# Side-chain changes in a nanobody against a Bifidobacterium antitoxin

The target was an antitoxin from Bifidobacterium, possibly a single domain of the full protein. The site lay on a largely helical surface, where a nonpolar patch was bordered by charged side chains, many of them acidic. The binder was a 119-residue nanobody, numbered sequentially rather than by an antibody scheme.

Target sequence: MSGTIHADRRYRDETNLLRLVEHLEHAFADASQVDSADALESDRRLFNSVAMEMLQAQESARRLSDEFLSSAPALPWKELRGLRNIIVHQYDEIESHALYESATANVKSLLEQLRPYVATIEDE

Starting design: QVQLQESGGGLVQAGGSLRLSCAASGIIGRPAYAAWYRQTPGKQRERIAIIFSYGSTYYVDSVKGRFTISRDDAKNTMYLQMNSLIPEDTAVYYCNLLGDVGGEQQKFWGRGTQVTVSS

Folding the sequences together gives this model.
């Protein structure tokens, strides 16, 4: 892989965006295997998977550069940056209701907003 | 150690089809996303298709409707079915994936396979 300083930054932002989408889709798929927060809490393996995928999504979002976020003002940058704060606090004192809502409804909304950027992030 | 092995490239007439394969070995568990890139001389490498671990796919407009990315996790293999090929599709095609090695996600690249579309 070759690149200049600007090419390297764009490549890193693309990579972190793809990681973010992968983790969000994984969290959504796992959380959607059950139909309630109580059911998620009762399945320790699934609960832990959803929590870890949401944490990894937070980390990927945190790594997106300010330059990238500024160049794409339609991206929900506040929600992207806020993922870490929500999950870290909830992970220490995990509330299954908050995790389930985050991994289902909130993630679904975020994925819809991200889809155009995954499809068009590269110049054609 | 992780190895990506591409196959299926070659020379084909415009309007024809090719199927590229990318076999992966040495990966722990399911790979995360996997993607195909292509590069023509003098241009930057372009991501043209991506598939996520649960099956969502994305394509650039220039290949949408003609190319289909897929994966077979039982074989650790990703595919790119390329239909209705045009000379502008001539490029070196690279597979790329994000896999977990030693607890850290890393990107891995194939060596590339040439696709040449003659008019």
């Amino acid at each position: 892989m070759s690149g200049t300083i600007h090419a390297d930054r764009r490549y890193r932002d693309e990579t972190n965006l793809l990681r973010l989408v992968e983790h969000l889709e994984h969290a959504f798929a796992d959380a959607s295997q059950v139909d309630s927060a109580d059911a998620l809490e009762s399945d320790r393996r699934l609960f832990n998977s959803v929590a870890m995928e949401m944490l990894q999504a937070q980390e990927s979002a945190r790594r997106l550069s300010d330059e990238f976020l500024s160049s794409a003002p339609a991206l929900p940058w506040k929600e992207l940056r806020g993922l870490r704060n929500i999950i870290v606090h909830q992970y220490d004192e995990i509330e299954s209701h908050a995790l389930y809502e985050s991994a289902t409804a909130n993630v679904k909304s975020l994925l819809e907003q991200l889809r155009p950027y995954v499809a068009t992030i590269e110049d054609e | 150690q992780v190895q990506l092995q591409e196959s299926g490239g070659g020379l084909v007439q415009a309007g024809g089809s090719l199927r590229l394969s990318c076999a992966a070995s040495g990966i722990i568990g399911r790979p995360a996303y996997a993607a195909w890139y292509r590069q023509t001389p003098g241009k930057q490498r372009e991501r043209i298709a991506i598939i996520f671990s649960y099956g969502s796919t994305y394509y650039v407009d220039s290949v949408k409707g003609r190319f289909t990315i897929s994966r077979d996790d039982a074989k650790n293999t990703m595919y790119l079915q390329m239909n209705s090929l045009i000379p502008e599709d001539t490029a070196v095609y690279y597979c790329n994936l994000l896999g977990d090695v030693g607890g850290e996600q890393q990107k891995f690249w194939g060596r590339g396979t040439q696709v040449t579309v003659s008019s």

All structures and binding outcomes below were computed, and none was measured. Each trial was built on and compared with the best design so far, called the reference.

## Trial 1: F52->Y/S53->N/Y54->L

These changes fell in the binder's CDR2. F52 rested on target L18, V21, E22 and V118, S53 hydrogen-bonded to E22, and Y54 lay against H26 and A29 with hydrogen bonds to H26 and D30. The variant was predicted to bind far worse. It had no reliable placement on the target. A hydroxyl at position 52 may have suited the nonpolar patch poorly, but no single change could be blamed.

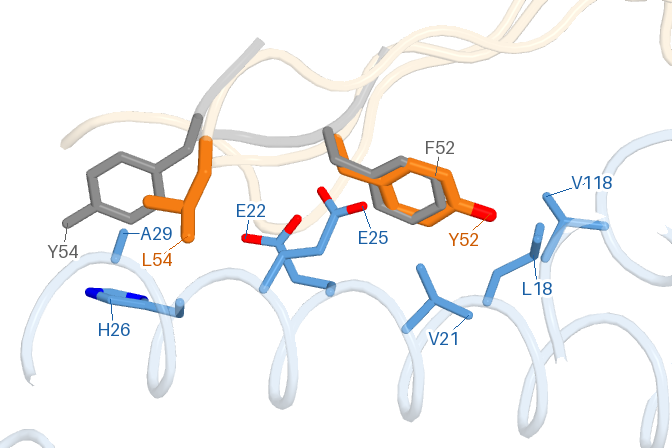
F52->Y and Y54->L overlaid on the reference pose, with old side chains gray, new ones orange and target residues, including L18, V21, E22 and H26, blue. These views use one predicted model apiece and draw its polar contacts as dashes; the text counts only contacts that most of the models share.

## Trial 2: F52->I/Y54->M/L98->D

Both CDR2 aromatics, F52 on the nonpolar patch and Y54 by target H26, became aliphatic or sulfur-containing, while CDR3 L98, which leaned on target R19, became acidic. The set was predicted to be strongly deleterious, and no dependable complex emerged. Aspartate could in principle have paired with R19, but burying its charge, or reshaping CDR2, may have cost more.

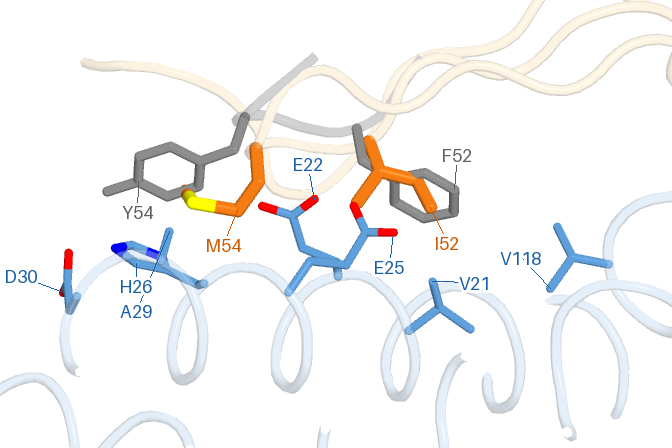
F52->I and Y54->M overlaid on the reference pose near target V21, E22, H26 and V118.

## Trial 3: Q105->R

Binder Q105, in CDR3, made a backbone hydrogen bond to target R19. With arginine there, the design was less likely to bind, by the model. Its pose was uncertain. Arginine offers the same backbone groups, so the likelier problem was a long, positive side chain close to R19.

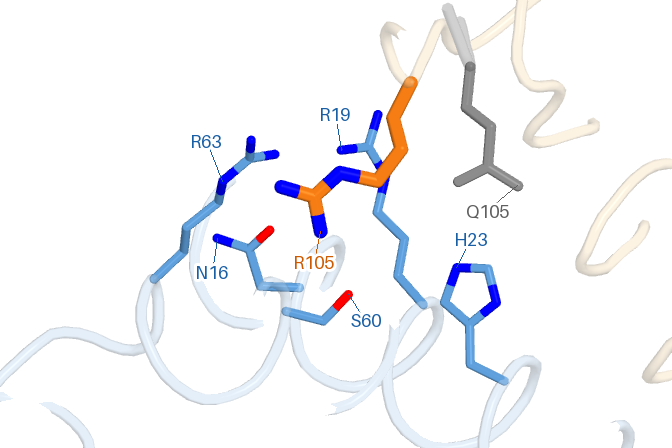
Q105->R overlaid on the reference pose near target N16, R19 and H23.

## Trial 4: Y33->E/Y54->N/T57->V/Y58->W

Binder Y33, in CDR1, touched target L18. In CDR2, Y54 bonded to H26 and D30, T57 grazed R115, and Y58 lay across R115 and V118. These changes were predicted to impair binding severely, leaving no trustworthy pose. Glutamate beside L18 and the acidic E22 was one plausible cause, and the bulk of tryptophan at position 58 another.

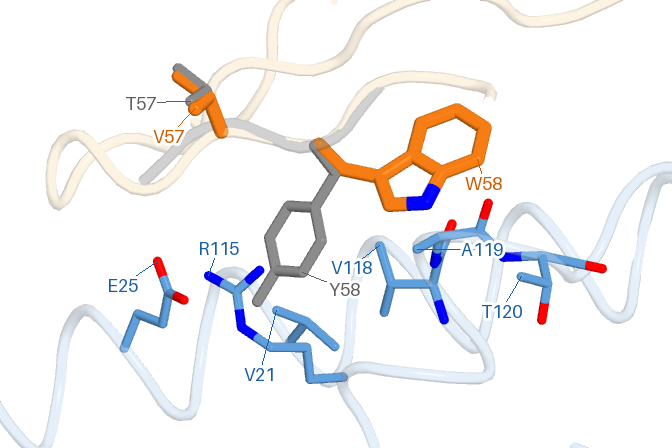
T57->V and Y58->W overlaid on the reference pose near target V21, E25, R115 and V118.

## Trial 5: K107->F

Binder K107, in CDR3, lay along target Y11 and hydrogen-bonded to T15. Phenylalanine here was predicted to bind much worse. The model could not settle on a complex. A ring might have stacked on Y11, but it could not replace the amino group, which suggested that this position needed a polar or charged tip.

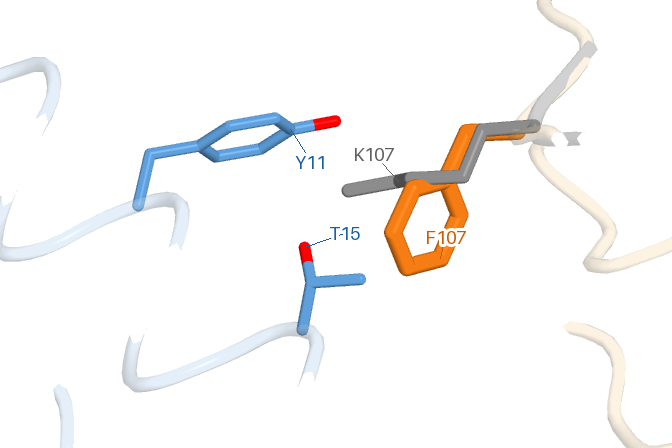
K107->F overlaid on the reference pose beside target Y11 and T15.

## Trial 6: Y54->I

Binder Y54 covered target H26 and A29 and formed hydrogen bonds with H26 and D30. The change was predicted to be beneficial, and the variant became the reference. I54 gave up those bonds and sat against E25 and H26 instead. The tyrosine's polar contacts were evidently dispensable, and a shorter side chain may have let CDR2 fit more closely against the helix.

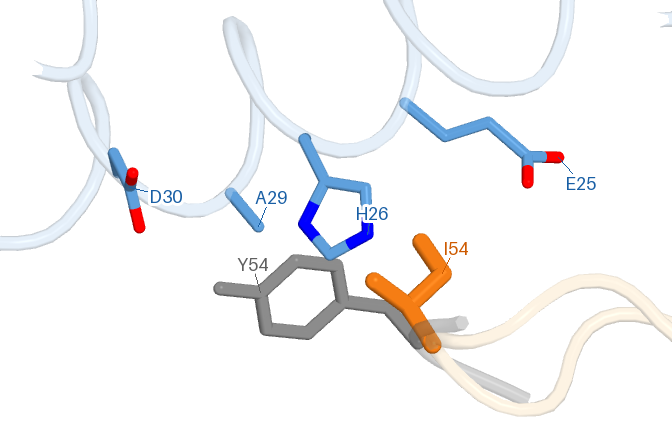
Y54->I beside target E25, H26, A29 and D30.

## Trial 7: G103->S

Binder G103, in CDR3, had no persistent contact with the target. Serine was predicted to be neutral, so the reference was retained. S103 also stayed clear of the target, consistent with a loop position that had room for a small side chain.

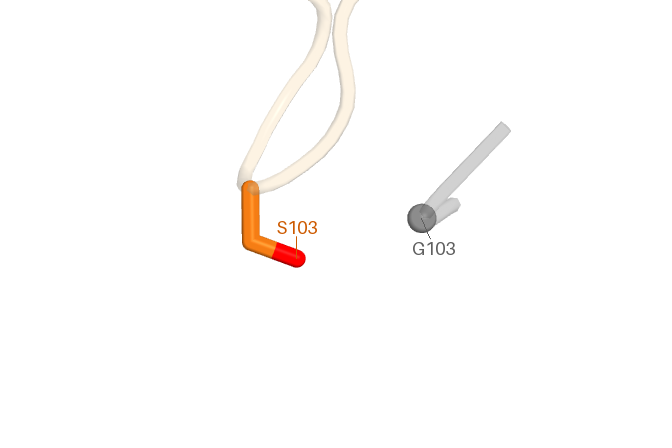
G103->S, with no target residue near enough to be drawn.

## Trial 8: F52->L/S53->R/D100->E/Q105->A

In the reference, binder F52 spanned target L18, V21, E22, E25 and V118, and S53 hydrogen-bonded to E22 and H26. In CDR3, D100 made no lasting contact and Q105 bonded to R19. The combination was predicted to improve binding, and all four changes were carried forward.

The nanobody shifted on the target. L52 touched V21, while R53 kept the backbone bond to E22 and added packing and a salt bridge with it. A105 met Y11, and E100 remained unengaged. Elsewhere, binder Y33 gained packing and a hydrogen bond with E22 and binder Y37 reached E122, whereas binder R47 left L18 and L98 left R19. The richer pairing with E22 probably helped, although no change was tested alone.

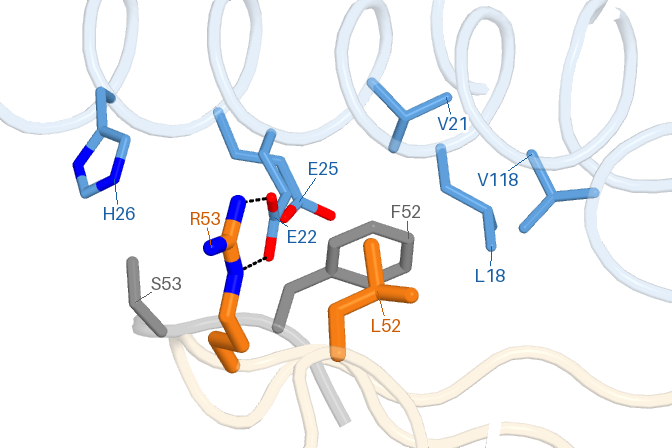
F52->L and S53->R among target L18, V21, E22, E25 and H26.

## Trial 9: I28->L/I54->Q/G103->S

Binder I54 rested on target E25 and H26, while I28 in CDR1 and G103 in CDR3 had no consistent target contact. This variant was predicted to bind better and replaced the reference.

Q54 lay against E22 and H26 and hydrogen-bonded to E25, whereas L28 and S103 stayed off the target. Binder I50 also gained contact with V118, though two like-charge pairs appeared, binder R53 near R19 and binder E104 near D8. Glutamine, able to pack and to donate a hydrogen bond, suited this acidic edge and was the likeliest contributor. G103->S had been neutral earlier, but an effect of L28 could not be excluded.

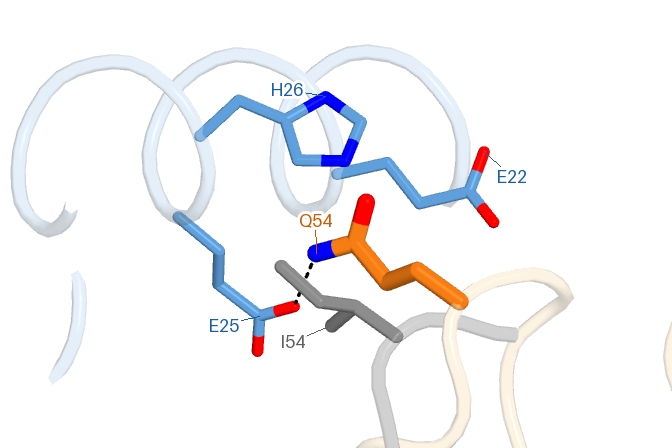
I54->Q beside target E22, E25 and H26.

## Trial 10: S56->D/E104->L/K107->E

Binder S56, in CDR2, hydrogen-bonded to target E25, and E104 sat near the like-charged D8. K107 lay on Y11 and now formed a salt bridge with E14. By the model, the variant was far less likely to bind, and it found no convincing pose. Both new carboxylates would have faced target glutamates, and that repulsion probably outweighed any relief from removing E104.

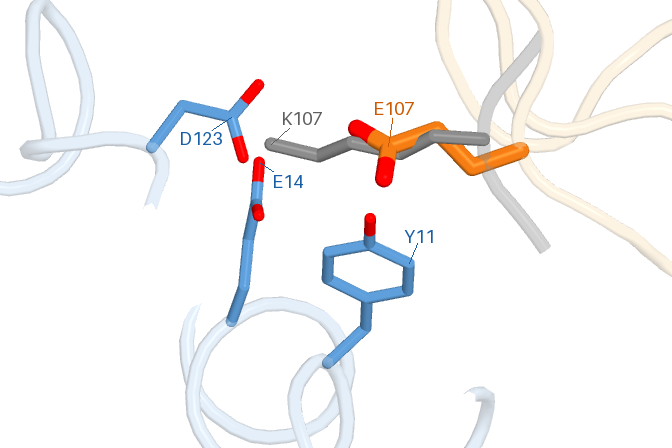
K107->E overlaid on the reference pose near target Y11, E14 and D123.

## Trial 11: R53->N/Q54->Y/Y58->H

Binder R53 was salt-bridged to target E22, and Q54 bonded to E25. Y58 by now covered V21, E25, R115, V118 and A119, with its own hydrogen bond to E25. A large loss of binding was predicted, with no well-defined complex. The changes removed a complementary charge, restored the tyrosine already bettered at position 54 and shrank the ring at position 58. Any of these could have contributed.

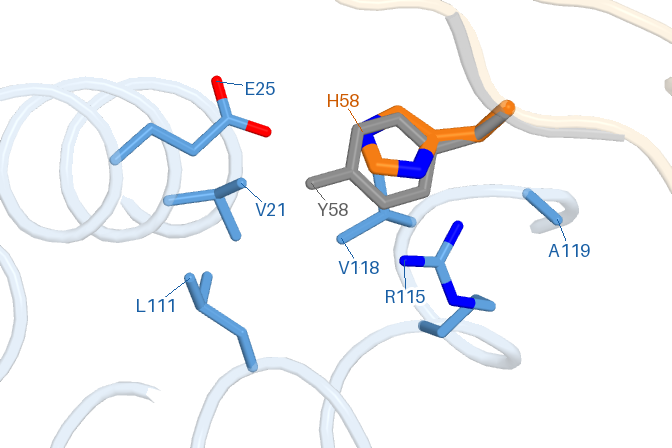
Y58->H overlaid on the reference pose near target V21, E25, R115 and V118.

## Trial 12: Y58->K

Binder Y58 bridged two target helices, touching V21 and E25 on one and R115, V118 and A119 on the other. Lysine was predicted to be highly deleterious.

The nanobody moved, and K58 lay on E122 with a salt bridge to D123. Binder R30 paired with E22, A32 met T15 and Y33 met I121, but Y33 lost its hold on E22 and binder R47 lost its salt bridge to E14. New ion pairs apparently could not compensate for a broad ring seated between the helices.

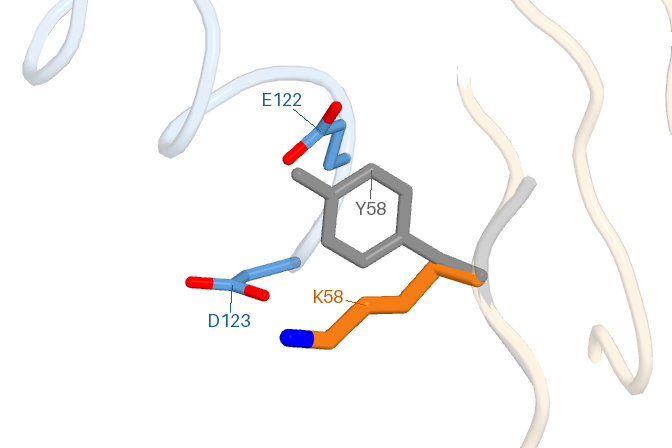
Y58->K shown in the variant's pose with target E122 and D123.

## Trial 13: Y33->M/Y59->V/Q106->K

Binder Y33 pressed on target L18 and E22 and hydrogen-bonded to E22. Y59 in CDR2 only brushed A119, as Q106 in CDR3 did Y11. The variant was predicted to bind far worse and could not be placed with confidence. Methionine lacks both the ring and the hydroxyl of Y33, making it the leading suspect, although the peripheral changes might have disturbed the loops.

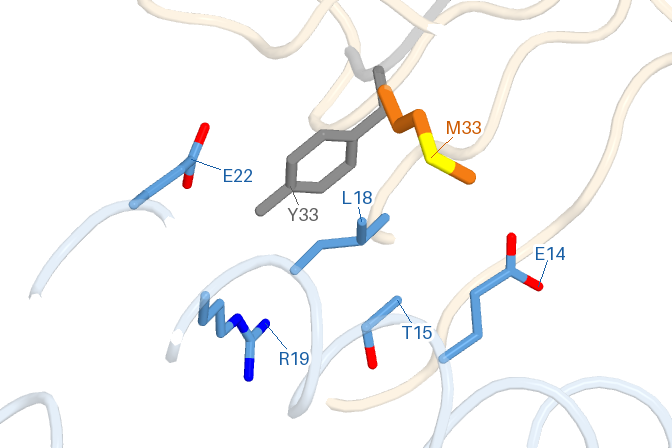
Y33->M overlaid on the reference pose near target T15, L18, R19 and E22.

## Trial 14: I50->S/Q54->N/T57->N/K107->F

Binder I50 sat on target L18 and V118, Q54 bonded to E25, T57 skimmed R115, and K107 engaged Y11 and E14. Together the changes were predicted to impair binding greatly, and no credible pose remained. K107->F had been damaging alone in trial 5 and may have sufficed here. Serine at position 50 would also have left the nonpolar patch less covered.

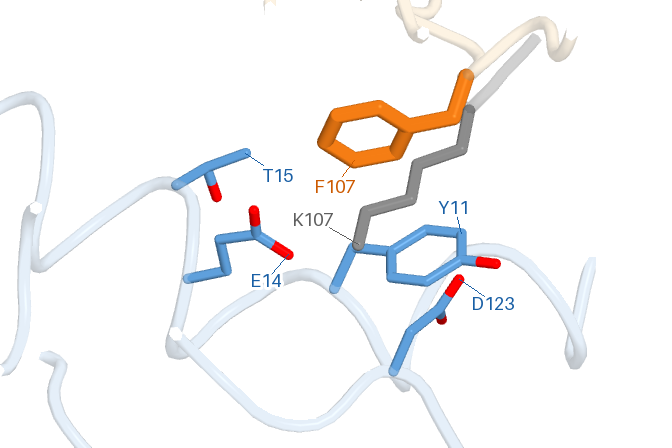
K107->F overlaid on the reference pose near target Y11, E14 and T15.

## Trial 15: Y58->S

This change kept a hydroxyl but removed the ring that binder Y58 laid over target V21, R115, V118 and A119. The design became much less likely to bind, by the model, and its placement was unresolved. Serine was probably too short either to fill the space or to reach E25. Together with the lysine result, this pointed to a need for the tyrosine's size and shape.

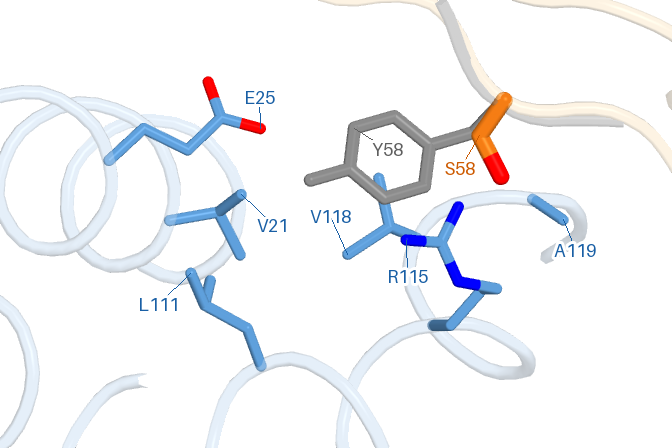
Y58->S overlaid on the reference pose near target V21, E25, V118 and A119.

## Trial 16: T57->Y

Binder T57 made only glancing contact with target R115. Tyrosine here was predicted to be strongly deleterious. Y57 found no steady partner on the target, and binder R53 lost its salt bridge to E22. The contacts at position 57 did not explain so large an effect, though the bulky ring may have altered the shape of CDR2.

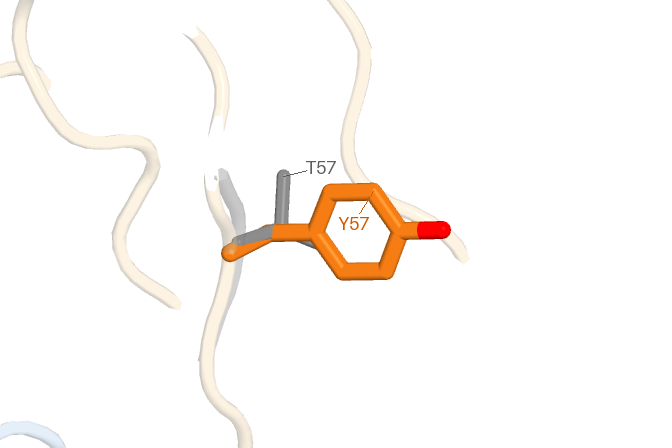
T57->Y, with no target residue within drawing range.

## Trial 17: Y33->R/Q54->S/Y58->N

Binder Y33 contacted target L18 and hydrogen-bonded to E22, while Q54 and Y58 both bonded to E25, the latter also spanning V21 and V118. The prediction was for much worse binding, without a reliable pose. Arginine might have complemented E22, but both tyrosine rings were gone, and replacing Y58 alone had already been costly.

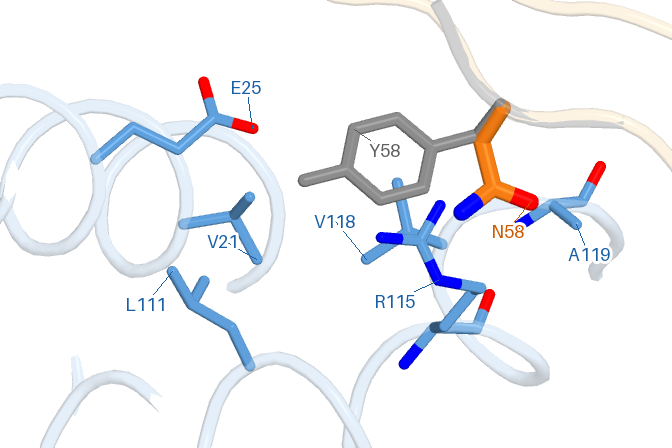
Y58->N overlaid on the reference pose near target V21, E25, R115 and V118.

## The final design

The best design was that of trial 9, which differed from the start by I28->L/F52->L/S53->R/Y54->Q/D100->E/G103->S/Q105->A. It was predicted to bind far better than the starting nanobody, with a confidently modelled interface.

Final design: QVQLQESGGGLVQAGGSLRLSCAASGILGRPAYAAWYRQTPGKQRERIAIILRQGSTYYVDSVKGRFTISRDDAKNTMYLQMNSLIPEDTAVYYCNLLGEVGSEAQKFWGRGTQVTVSS

In this complex, binder L52 rested on target E22, L98 lay on E14 and T15, and E100 formed a salt bridge with R19. The framework also took part. Binder R47 paired with E14 and bonded to the backbone of V118 and A119, and V60 touched A119 and T120.

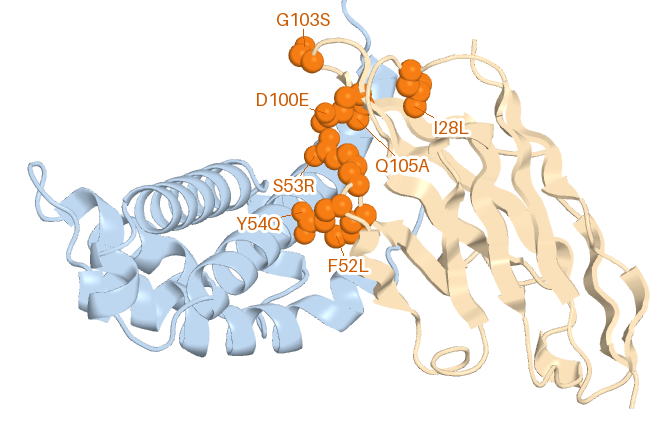
The final complex, with the target pale blue, the binder pale orange and side chains that differ from the start as orange spheres.

## What the target wants from a binder

The predictions favored nonpolar cover over target L18, V21 and V118, supplied by binder Y33, I50 and Y58, with hydrogen-bond donors and positive charges facing the surrounding glutamates. Single changes gave the firmest evidence, supporting tyrosine at binder position 58, lysine at 107 beside target Y11 and E14, and the small threonine at 57. Position 54 did better with isoleucine than tyrosine, and probably better still with glutamine bonded to E25. Leucine at 52 and arginine at 53 were favored only as part of a group, and Y33 and I50 were never changed alone.

The predictions argued against short or flexible replacements for Y58, a bulky ring at 57, phenylalanine at 107 and arginine at 105 near target R19. Less directly, they disfavored acidic side chains facing target E14, E22 or E25.